A nanobody against a bacterial plasmid stabilization protein

The surface this nanobody covers on its target, a bacterial plasmid stabilization protein, is mostly helical, with a short strand and some loop at its edges. Structures and binding outcomes here are all computed, and none is measured.

Target sequence: MRLTFHPSVRKDLRGILGYYDERSDSAGDRFYAAFDDARQKIKMAPTQFHLLDDFRRRCDLAKFPYHLVFEIAQDEVFITVLRHNKRHPGLGLRRKRR

Starting nanobody: QVQLQESGGGLEQPGGSLRLSCATSGVTLSGFIMGWYRQAPGKQRELVATFSPGGRTNYADFVEGRFTISRDNAKNTVYLQMNGLRPEDTAVYYCHASDVLDDDTGPEHYWGQGTQVTVSS

Modelled complex:
């Protein structure tokens, strides 16, 4: 199944990694590993994740207070949000595929 | 904007050592595969070593345990420690970065200007 990211997700990931890289070599690497694990779980079984509404689903990152929001359309997964669990739940609701 | 600047090259005797540095800006090292490549006169550019997110390293067979790639994320710097230098290691060495996220926009690739390493008997 094809998996793509909204450009904002790529930008946000770089920002979060930069934040953790300033703390230590290992914190950024651990975050990336948790992000990649979540991406692979979504790709493997995207329908096993909780629906937020009619279309969008959520996947939590292990050991970090972040989650991914994504949609499934046909044979594609589109990841629209990467955000901190305490951020406003309306963030990224209007994001569309480019 | 991503910028890569190599330093630490020079002239060395066989068996000697050099440490190359790649100063980076605009790169979050944890989100990129960092690498060193080299190009000798008249030859194609070839991979020397990579440092992937999560800390995985990979080396070309010709390295034979003599070189070590490392990074310091807080300093935004990637290193290549070169020991046991041989005349065949003479080349321009390039720092390289590629984004690990692959989607419809494709991975981004960045190159430094290069630093000359010369090993002469």
């Amino acid at each position: 199944m094809r998996l793509t990211f909204h450009p904002s997700v790529r930008k946000d990931l770089r920002g979060i990694l930069g934040y953790y890289d300033e703390r230590s070599d290992s914190a950024g690497d651990r975050f990336y590993a948790a992000f990649d694990d979540a991406r692979q779980k979504i790709k493997m079984a995207p329908t096993q994740f909780h629906l937020l509404d009619d279309f969008r689903r959520r996947c939590d990152l292990a050991k970090f207070p972040y989650h991914l929001v994504f949609e499934i359309a046909q044979d594609e997964v589109f990841i629209t949000v990467l955000r901190h669990n305490k951020r406003h739940p309306g963030l990224g609701l209007r994001r569309k595929r480019r | 904007q991503v910028q890569l600047q190599e330093s630490g090259g020079g002239l060395e005797q066989p068996g000697g050592s050099l440490r190359l540095s790649c100063a980076t800006s605009g790169v979050t090292l944890s989100g990129f595969i960092m690498g060193w490549y080299r190009q000798a006169p008249g030859k194609q550019r070839e991979l020397v070593a990579t440092f992937s997110p999560g800390g995985r390293t990979n080396y070309a067979d010709f390295v034979e345990g003599r070189f070590t790639i490392s990074r310091d994320n807080a300093k935004n710097t990637v290193y290549l420690q070169m020991n046991g230098l041989r005349p065949e290691d003479t080349a321009v060495y390039y720092c390289h970065a590629s984004d690990v996220l692959d989607d419809d926009t494709g991975p981004e690739h960045y190159w430094g200007q290069g630093t000359q390493v010369t090993v002469s008997s």

Residues are numbered sequentially along each chain, without an antibody numbering scheme, and CDR1 to CDR3 are the nanobody's binding loops. Each candidate makes substitutions in the incumbent, the best nanobody so far, and is discarded unless it ranks better. The starting design has no reliable placement on the target.

1. What follows from Thr28 to Ile and Ile33 to Thr in CDR1, with Asp103 to Trp in CDR3? The candidate ranks better and becomes the incumbent. A defined pose emerges, with Ile28 against the target's Arg14 and Leu17, and Trp103 against its Phe5, Arg10, Leu13 and Phe35. Thr33 finds no steady partner. The added nonpolar contact plausibly helps, though no substitution can be credited alone.

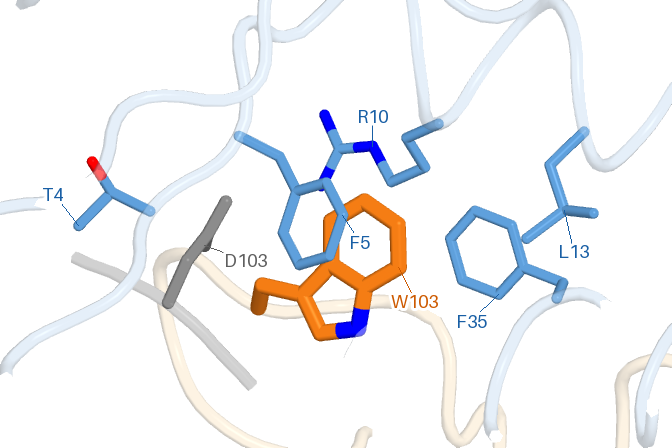
Asp103 to Trp near target Phe5, Arg10, Leu13 and Phe35, with the old side chain gray, the new one orange and target residues blue. These views use one predicted model apiece and draw its polar contacts as dashes; the text counts only contacts that most of the models share.

2. How does Phe32 to Asp in CDR1 fare with Val100 to Thr in CDR3? This is a better predicted binder, and both are carried forward. Phe32 lacks a steady contact, whereas Asp32 forms a salt bridge with target Arg14. Position 100 gives up a faint touch on target Tyr32. The binder's Asp99 now pairs with target Arg10 and its Gly26 backbone hydrogen-bonds to Arg14, suggesting that polar gains outweigh packing lost at Leu101 and Trp103.

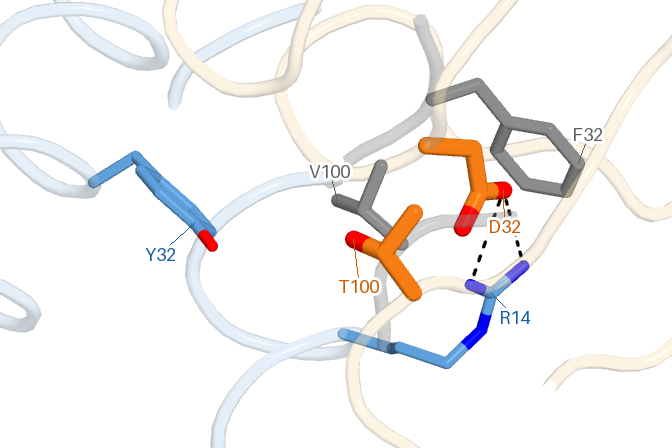
Phe32 to Asp and Val100 to Thr, with target Arg14 and Tyr32.

3. What about Ile28 to Tyr in CDR1, with Asp99 to Glu and Asp104 to Thr in CDR3? The result ranks far worse, with no dependable pose. Tyrosine may be too bulky for Ile28's place against target Arg14 and Leu17, or the longer glutamate may misplace the salt bridge to target Arg10.

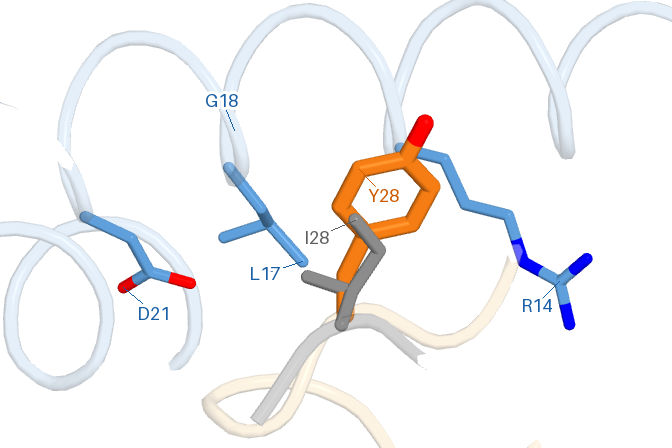
Ile28 to Tyr, with target Arg14, Leu17, Gly18 and Asp21.

4. Suppose CDR1 takes Gly26 to Ala and Ile28 to Gln, and CDR3 takes Trp103 to Lys? That makes a far poorer predicted binder, whose placement is uncertain. Polar side chains replace the nonpolar contacts of Ile28 and Trp103, and lysine could repel target Arg10. Alanine might also disturb Gly26's backbone bond to target Arg14.

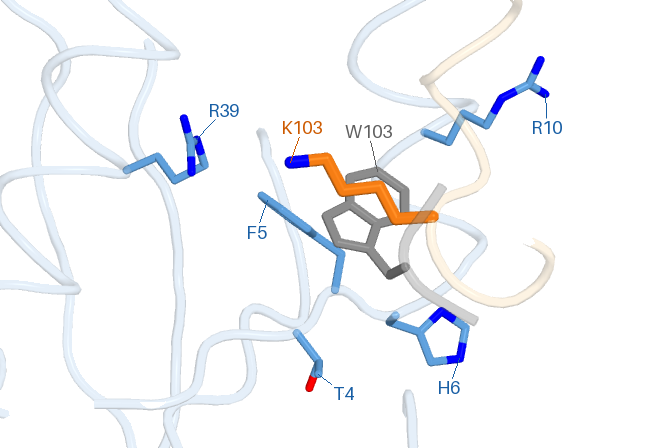
Trp103 to Lys laid onto the earlier pose, with target Phe5, Arg10 and Arg39.

5. What does Val27 to Glu in CDR1 do alone? It ranks far worse, and the pose becomes unreliable. Valine only grazes target Arg14, so the contacts offer little explanation. An acid near an arginine looks attractive, but valine may be supporting the loop's shape.

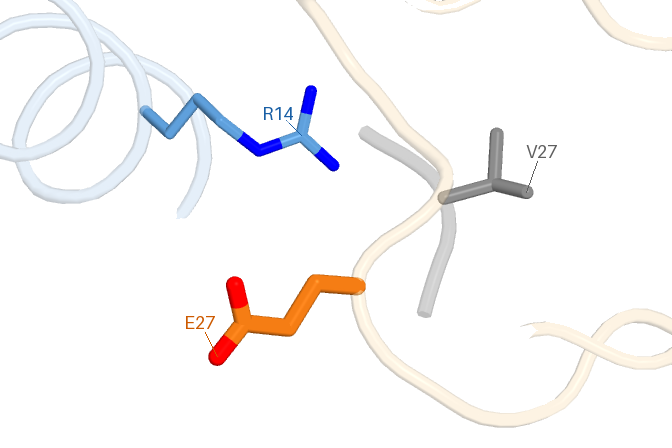
Val27 to Glu laid onto the earlier pose, with target Arg14.

6. And Leu101 to Phe, alone in CDR3? The candidate is a far better predicted binder and takes over as incumbent. Leucine rests against target Tyr32, while phenylalanine also reaches Phe5, Phe35, Asp36 and Arg39. The binder's Trp103 regains target Leu13 and Phe35, although Gly26 loses its hydrogen bond. The broad ring appears to fill this aromatic patch more completely.

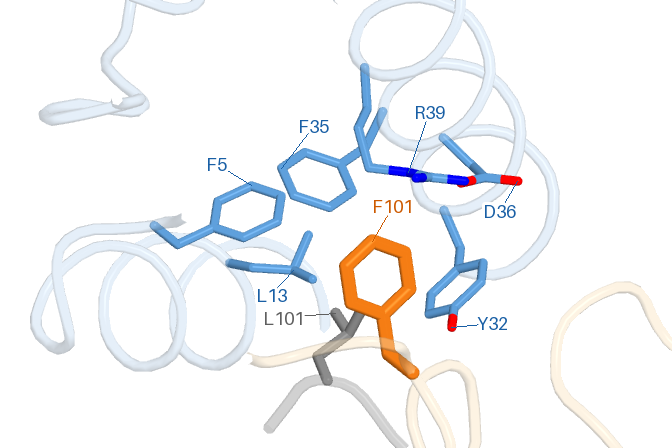
Leu101 to Phe, with target Phe5, Tyr32, Phe35, Asp36 and Arg39.

7. How do Pro53 to Phe in CDR2 and Asp102 to Lys in CDR3 compare? Together they rank far worse, and no trustworthy pose remains. Pro53 lies against target Tyr32, where a larger ring may not fit. Asp102 only brushes target Phe5, but reversing its charge could be costly near the target's arginines.

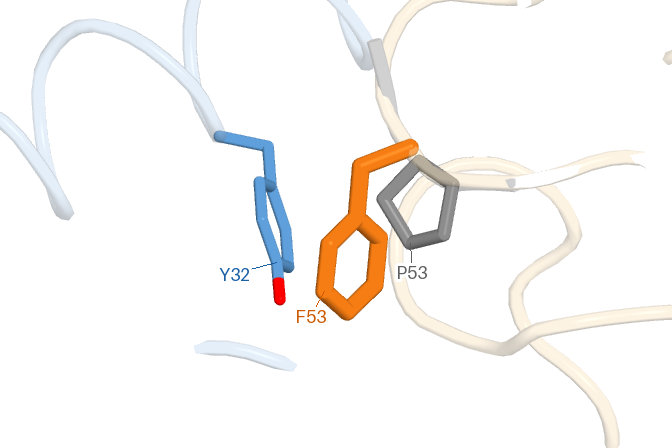
Pro53 to Phe laid onto the earlier pose, with target Tyr32.

8. What happens with Gly54 to Arg in CDR2? A far poorer predicted binder results, without a settled pose. Glycine is in slight contact with target Asp29, which arginine might in principle pair with. Perhaps the turn needs glycine's flexibility, or a long side chain displaces the rest of the binder.

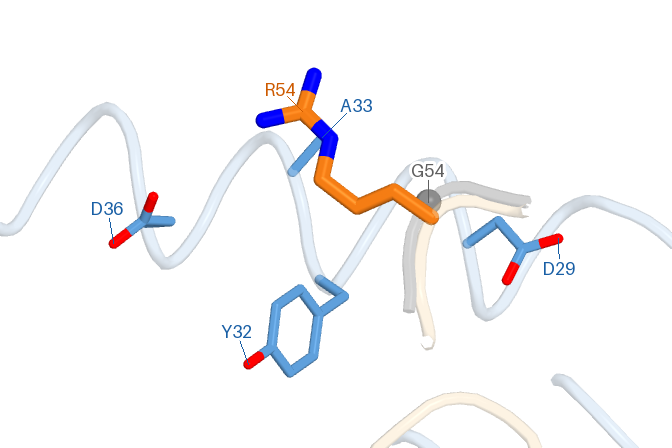
Gly54 to Arg laid onto the earlier pose, with target Asp29, Tyr32 and Asp36.

9. Where does Gly31 to Ala in CDR1 lead, alongside Thr105 to Pro and Gly106 to Ile in CDR3? The combination ranks worse. Position 31 trades light contact with target Leu17 and Tyr32 for packing against Arg14, while 105 and 106 still have no steady partners. The binder's Asp102 gains a salt bridge to target Arg39, but Phe101 shifts from target Phe5 and Arg39 toward Leu13, and Trp103 leaves target Val9. Unseating these rings may explain the decline.

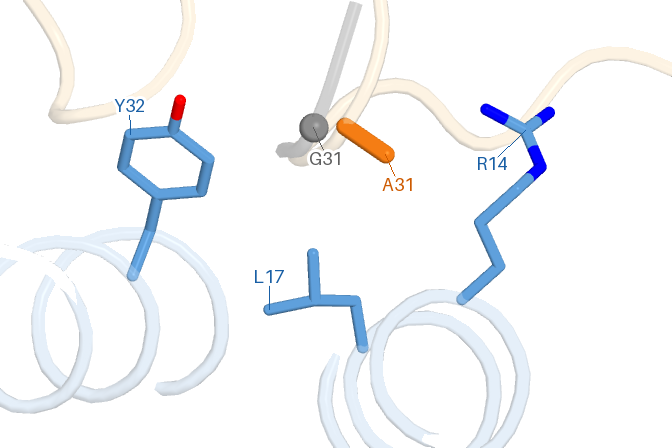
Gly31 to Ala, with target Arg14, Leu17 and Tyr32.

10. What is the effect of Ile28 to Leu in CDR1? Though the two are isomers, the candidate ranks far worse. Leucine keeps target Arg14 but exchanges Leu17 for Arg10. The binder also loses hydrogen bonds from Leu29 to target Asp21 and from framework Asn73 to the backbone of target Asp25, and Trp103 parts from target Phe35. Isoleucine's branching near the backbone seems to set the binder's alignment.

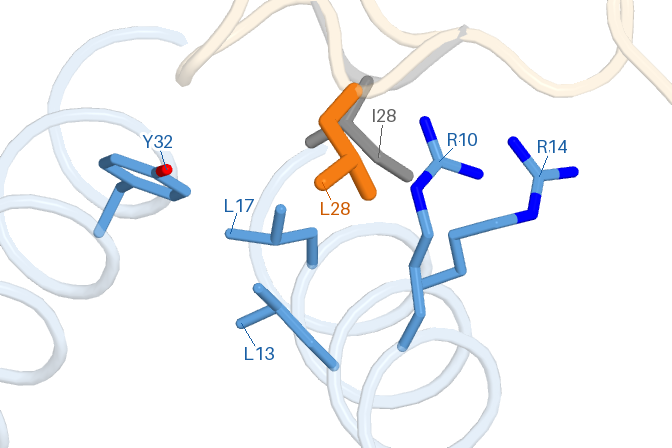
Ile28 to Leu, with the old binder laid onto the new pose beside target Arg10, Arg14 and Leu17.

11. What comes of Trp103 to Asp and Asp104 to Gly in CDR3? The pair gives a poorer predicted binder. Tryptophan's broad contact with target Phe5, Val9, Arg10, Leu13 and Phe35 shrinks to glancing touches on Phe5, Pro7 and Arg10, and position 104 lets go of target Thr4. The binder's Phe101 leaves target Arg39 for Val9, Arg10 and Leu13, perhaps partly covering the vacated surface.

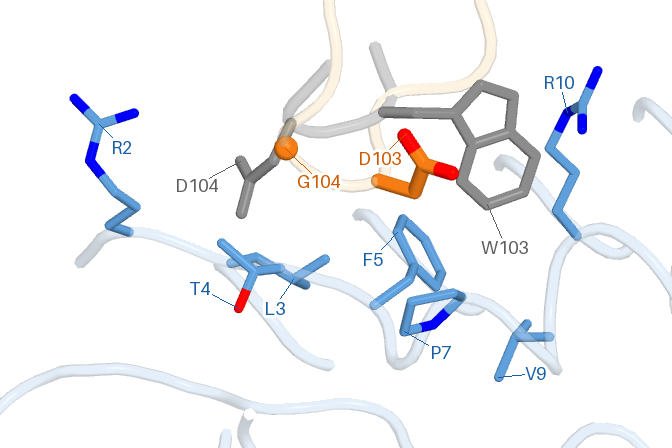
Trp103 to Asp and Asp104 to Gly, with target Thr4, Phe5, Val9 and Arg10.

12. How does the design respond to Gly31 to Leu in CDR1 and Phe101 to Tyr in CDR3? It ranks far worse and cannot be placed reliably. Leucine may crowd target Leu17 and Tyr32, which glycine just skims. Alternatively, tyrosine's hydroxyl may lack room or a partner among the target's rings.

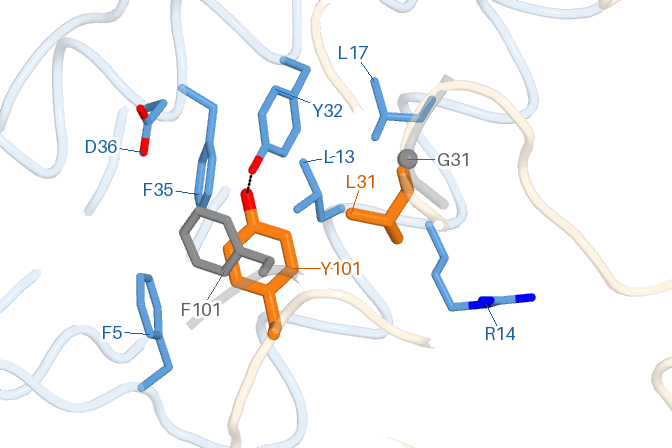
Phe101 to Tyr and Gly31 to Leu, with target Phe5, Leu17, Tyr32 and Phe35.

13. What if CDR1 receives Leu29 to Phe and Asp32 to Ser, and CDR3 receives Phe101 to Leu? Predicted binding is far poorer, and the pose is unresolved. Serine cannot form the salt bridge to target Arg14, and leucine undoes candidate 6's gain. Leu29 bonds to target Asp21 through its backbone, so any effect of its side chain is probably indirect.

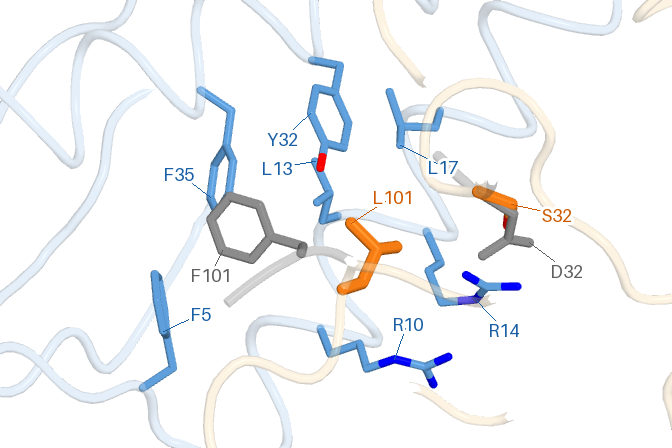
Phe101 to Leu and Asp32 to Ser laid onto the earlier pose, with target Phe5, Arg14, Tyr32 and Phe35.

14. What does Ser30 to Ala in CDR1 bring? On its own it ranks far worse. Serine hydrogen-bonds to target Asp21 through side chain and backbone, and sits against target Gly28. Alanine retains only the Gly28 contact, suggesting that the hydroxyl holds this stretch of loop against the carboxylate.

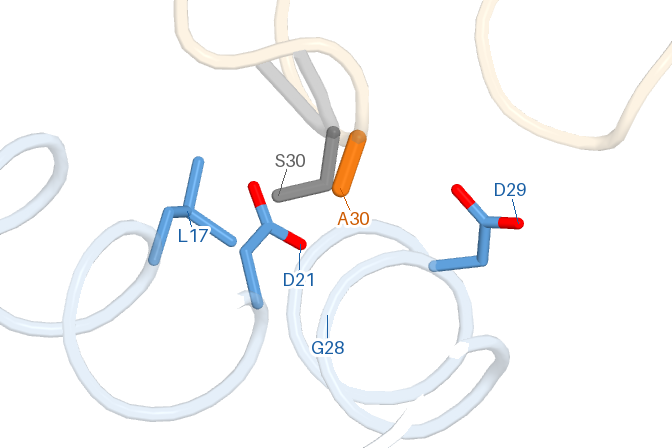
Ser30 to Ala, with target Asp21, Gly28 and Asp29.

15. How about Asp32 to Tyr in CDR1 with Gly54 to His in CDR2? This one is a far poorer predicted binder. Histidine gains contact with target Tyr32 and Ala33, but the salt bridge to target Arg14 becomes a hydrogen bond. The binder's Ile28 moves from target Arg14 to Gly18, and Leu29 loses its bond to target Asp21. The new packing apparently cannot offset the disruption of CDR1.

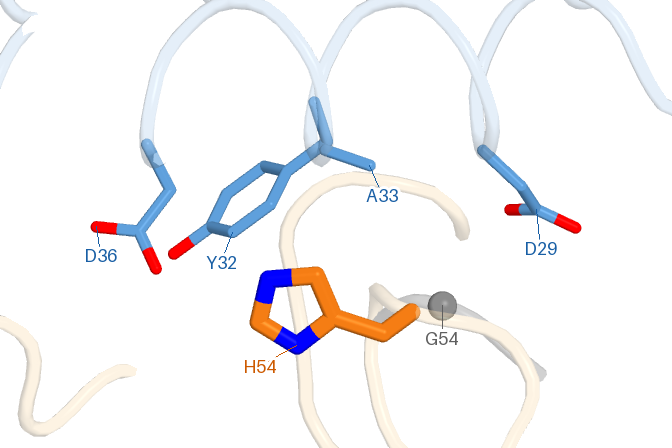
Gly54 to His, with target Asp29, Tyr32, Ala33 and Asp36.

16. What results from Asp32 to Asn in CDR1, Gly54 to Tyr in CDR2 and Phe101 to Met in CDR3? The trio ranks far worse. Tyr54 meets target Tyr32 and Ala33 and hydrogen-bonds to Asp36, but neutral Asn32 loses target Arg14. Met101 leaves the aromatic patch for target Leu13 and a backbone bond to Arg10, and Leu29 again releases target Asp21. These losses probably outweigh the gains.

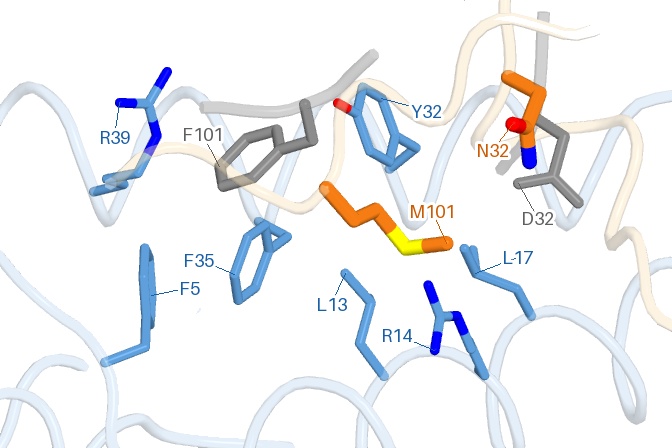
Phe101 to Met and Asp32 to Asn, with target Leu13, Arg14, Tyr32 and Phe35.

17. Where do Ser30 to Val in CDR1 and Trp103 to Ile in CDR3 leave the design? It is a far poorer predicted binder, lacking a clear pose. Valine has no hydroxyl for target Asp21, a likely cost given candidate 14. Isoleucine is nonpolar but probably too small to span tryptophan's site.

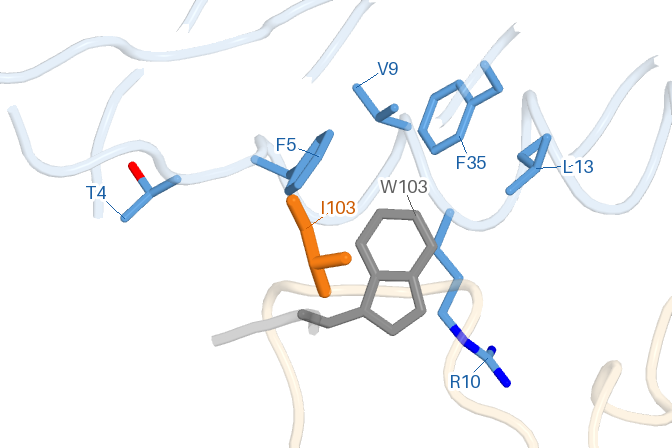
Trp103 to Ile laid onto the earlier pose, with target Phe5, Val9, Arg10, Leu13 and Phe35.

18. How do Ser30 to Lys and Asp32 to Trp in CDR1 perform with Trp103 to Phe in CDR3? The candidate ranks far worse, with its position on the target in doubt. Lysine could pair with target Asp21 but may be too long for serine's place, and Trp32 removes the charge facing target Arg14. With these present, phenylalanine at 103 cannot be judged separately.

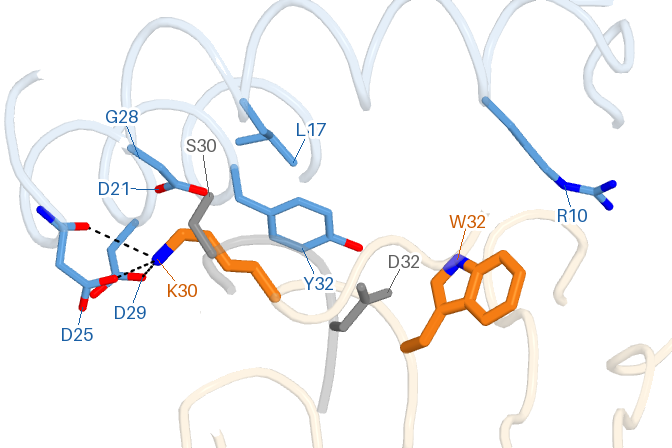
Ser30 to Lys and Asp32 to Trp, with target Asp21, Gly28, Asp29 and Tyr32.

19. What follows from Leu29 to Glu in CDR1 and Asp104 to Glu in CDR3? The outcome is a far poorer predicted binder with no convincing pose. Glu29 brings negative charge close to target Asp21, where repulsion could upset the backbone hydrogen bond. The longer acid at 104 may also alter the contact with target Thr4.

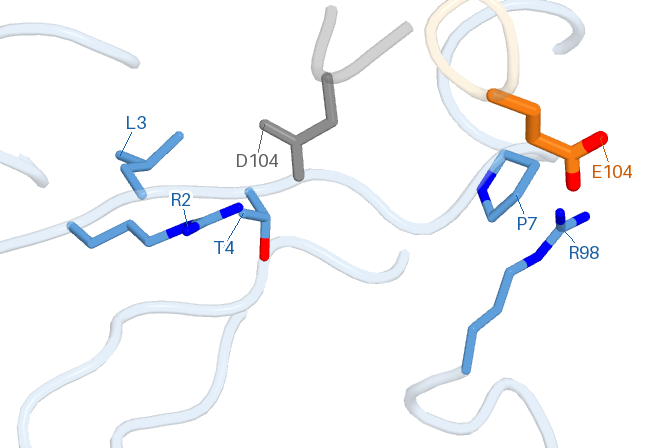
Asp104 to Glu laid onto the earlier pose, with target Arg2, Thr4 and Arg98.

Candidate 6 is the best overall. It carries Thr28 to Ile, Phe32 to Asp, Ile33 to Thr, Val100 to Thr, Leu101 to Phe and Asp103 to Trp. It ranks far better than the start, although confidence in its predicted interface is only moderate.

Final nanobody: QVQLQESGGGLEQPGGSLRLSCATSGVILSGDTMGWYRQAPGKQRELVATFSPGGRTNYADFVEGRFTISRDNAKNTVYLQMNGLRPEDTAVYYCHASDTFDWDTGPEHYWGQGTQVTVSS

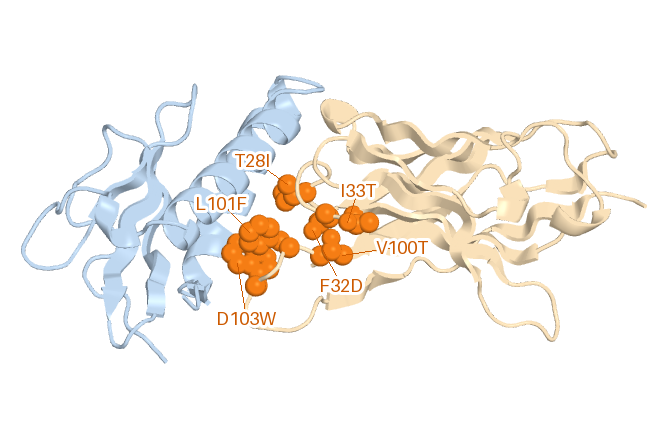
The final complex, with the target pale blue, the binder pale orange and side chains that differ from the start as orange spheres.

The predictions favor large aromatic side chains in CDR3: Phe101 against the target's Phe5, Tyr32 and Phe35, and Trp103 over its Phe5, Val9, Arg10, Leu13 and Phe35. In CDR1 they favor Ile28 against target Arg14 and Leu17, and the small hydroxyl side chain of Ser30 at target Asp21, which the binder's Leu29 backbone and Asn73 also engage. Single substitutions support Phe101, Ile28 and Ser30, while Trp103 is tested only in combinations.

Also favored, on evidence from combinations, are the binder's short acids, Asp32 facing target Arg14 and Asp99 facing Arg10 and Arg14. Pro53 rests against target Tyr32, and framework Arg71 pairs with target Asp29. Framework Asp72 sits near the like-charged target Asp25, a possible weakness left untested.

The predictions argue against glutamate at binder position 27 and arginine at 54, even with an opposite charge nearby. Less directly, they discourage enlarging Gly31 or Pro53, putting a ring at 54, or adding contacts at the expense of the aromatic packing and the hydrogen bonds to target Asp21.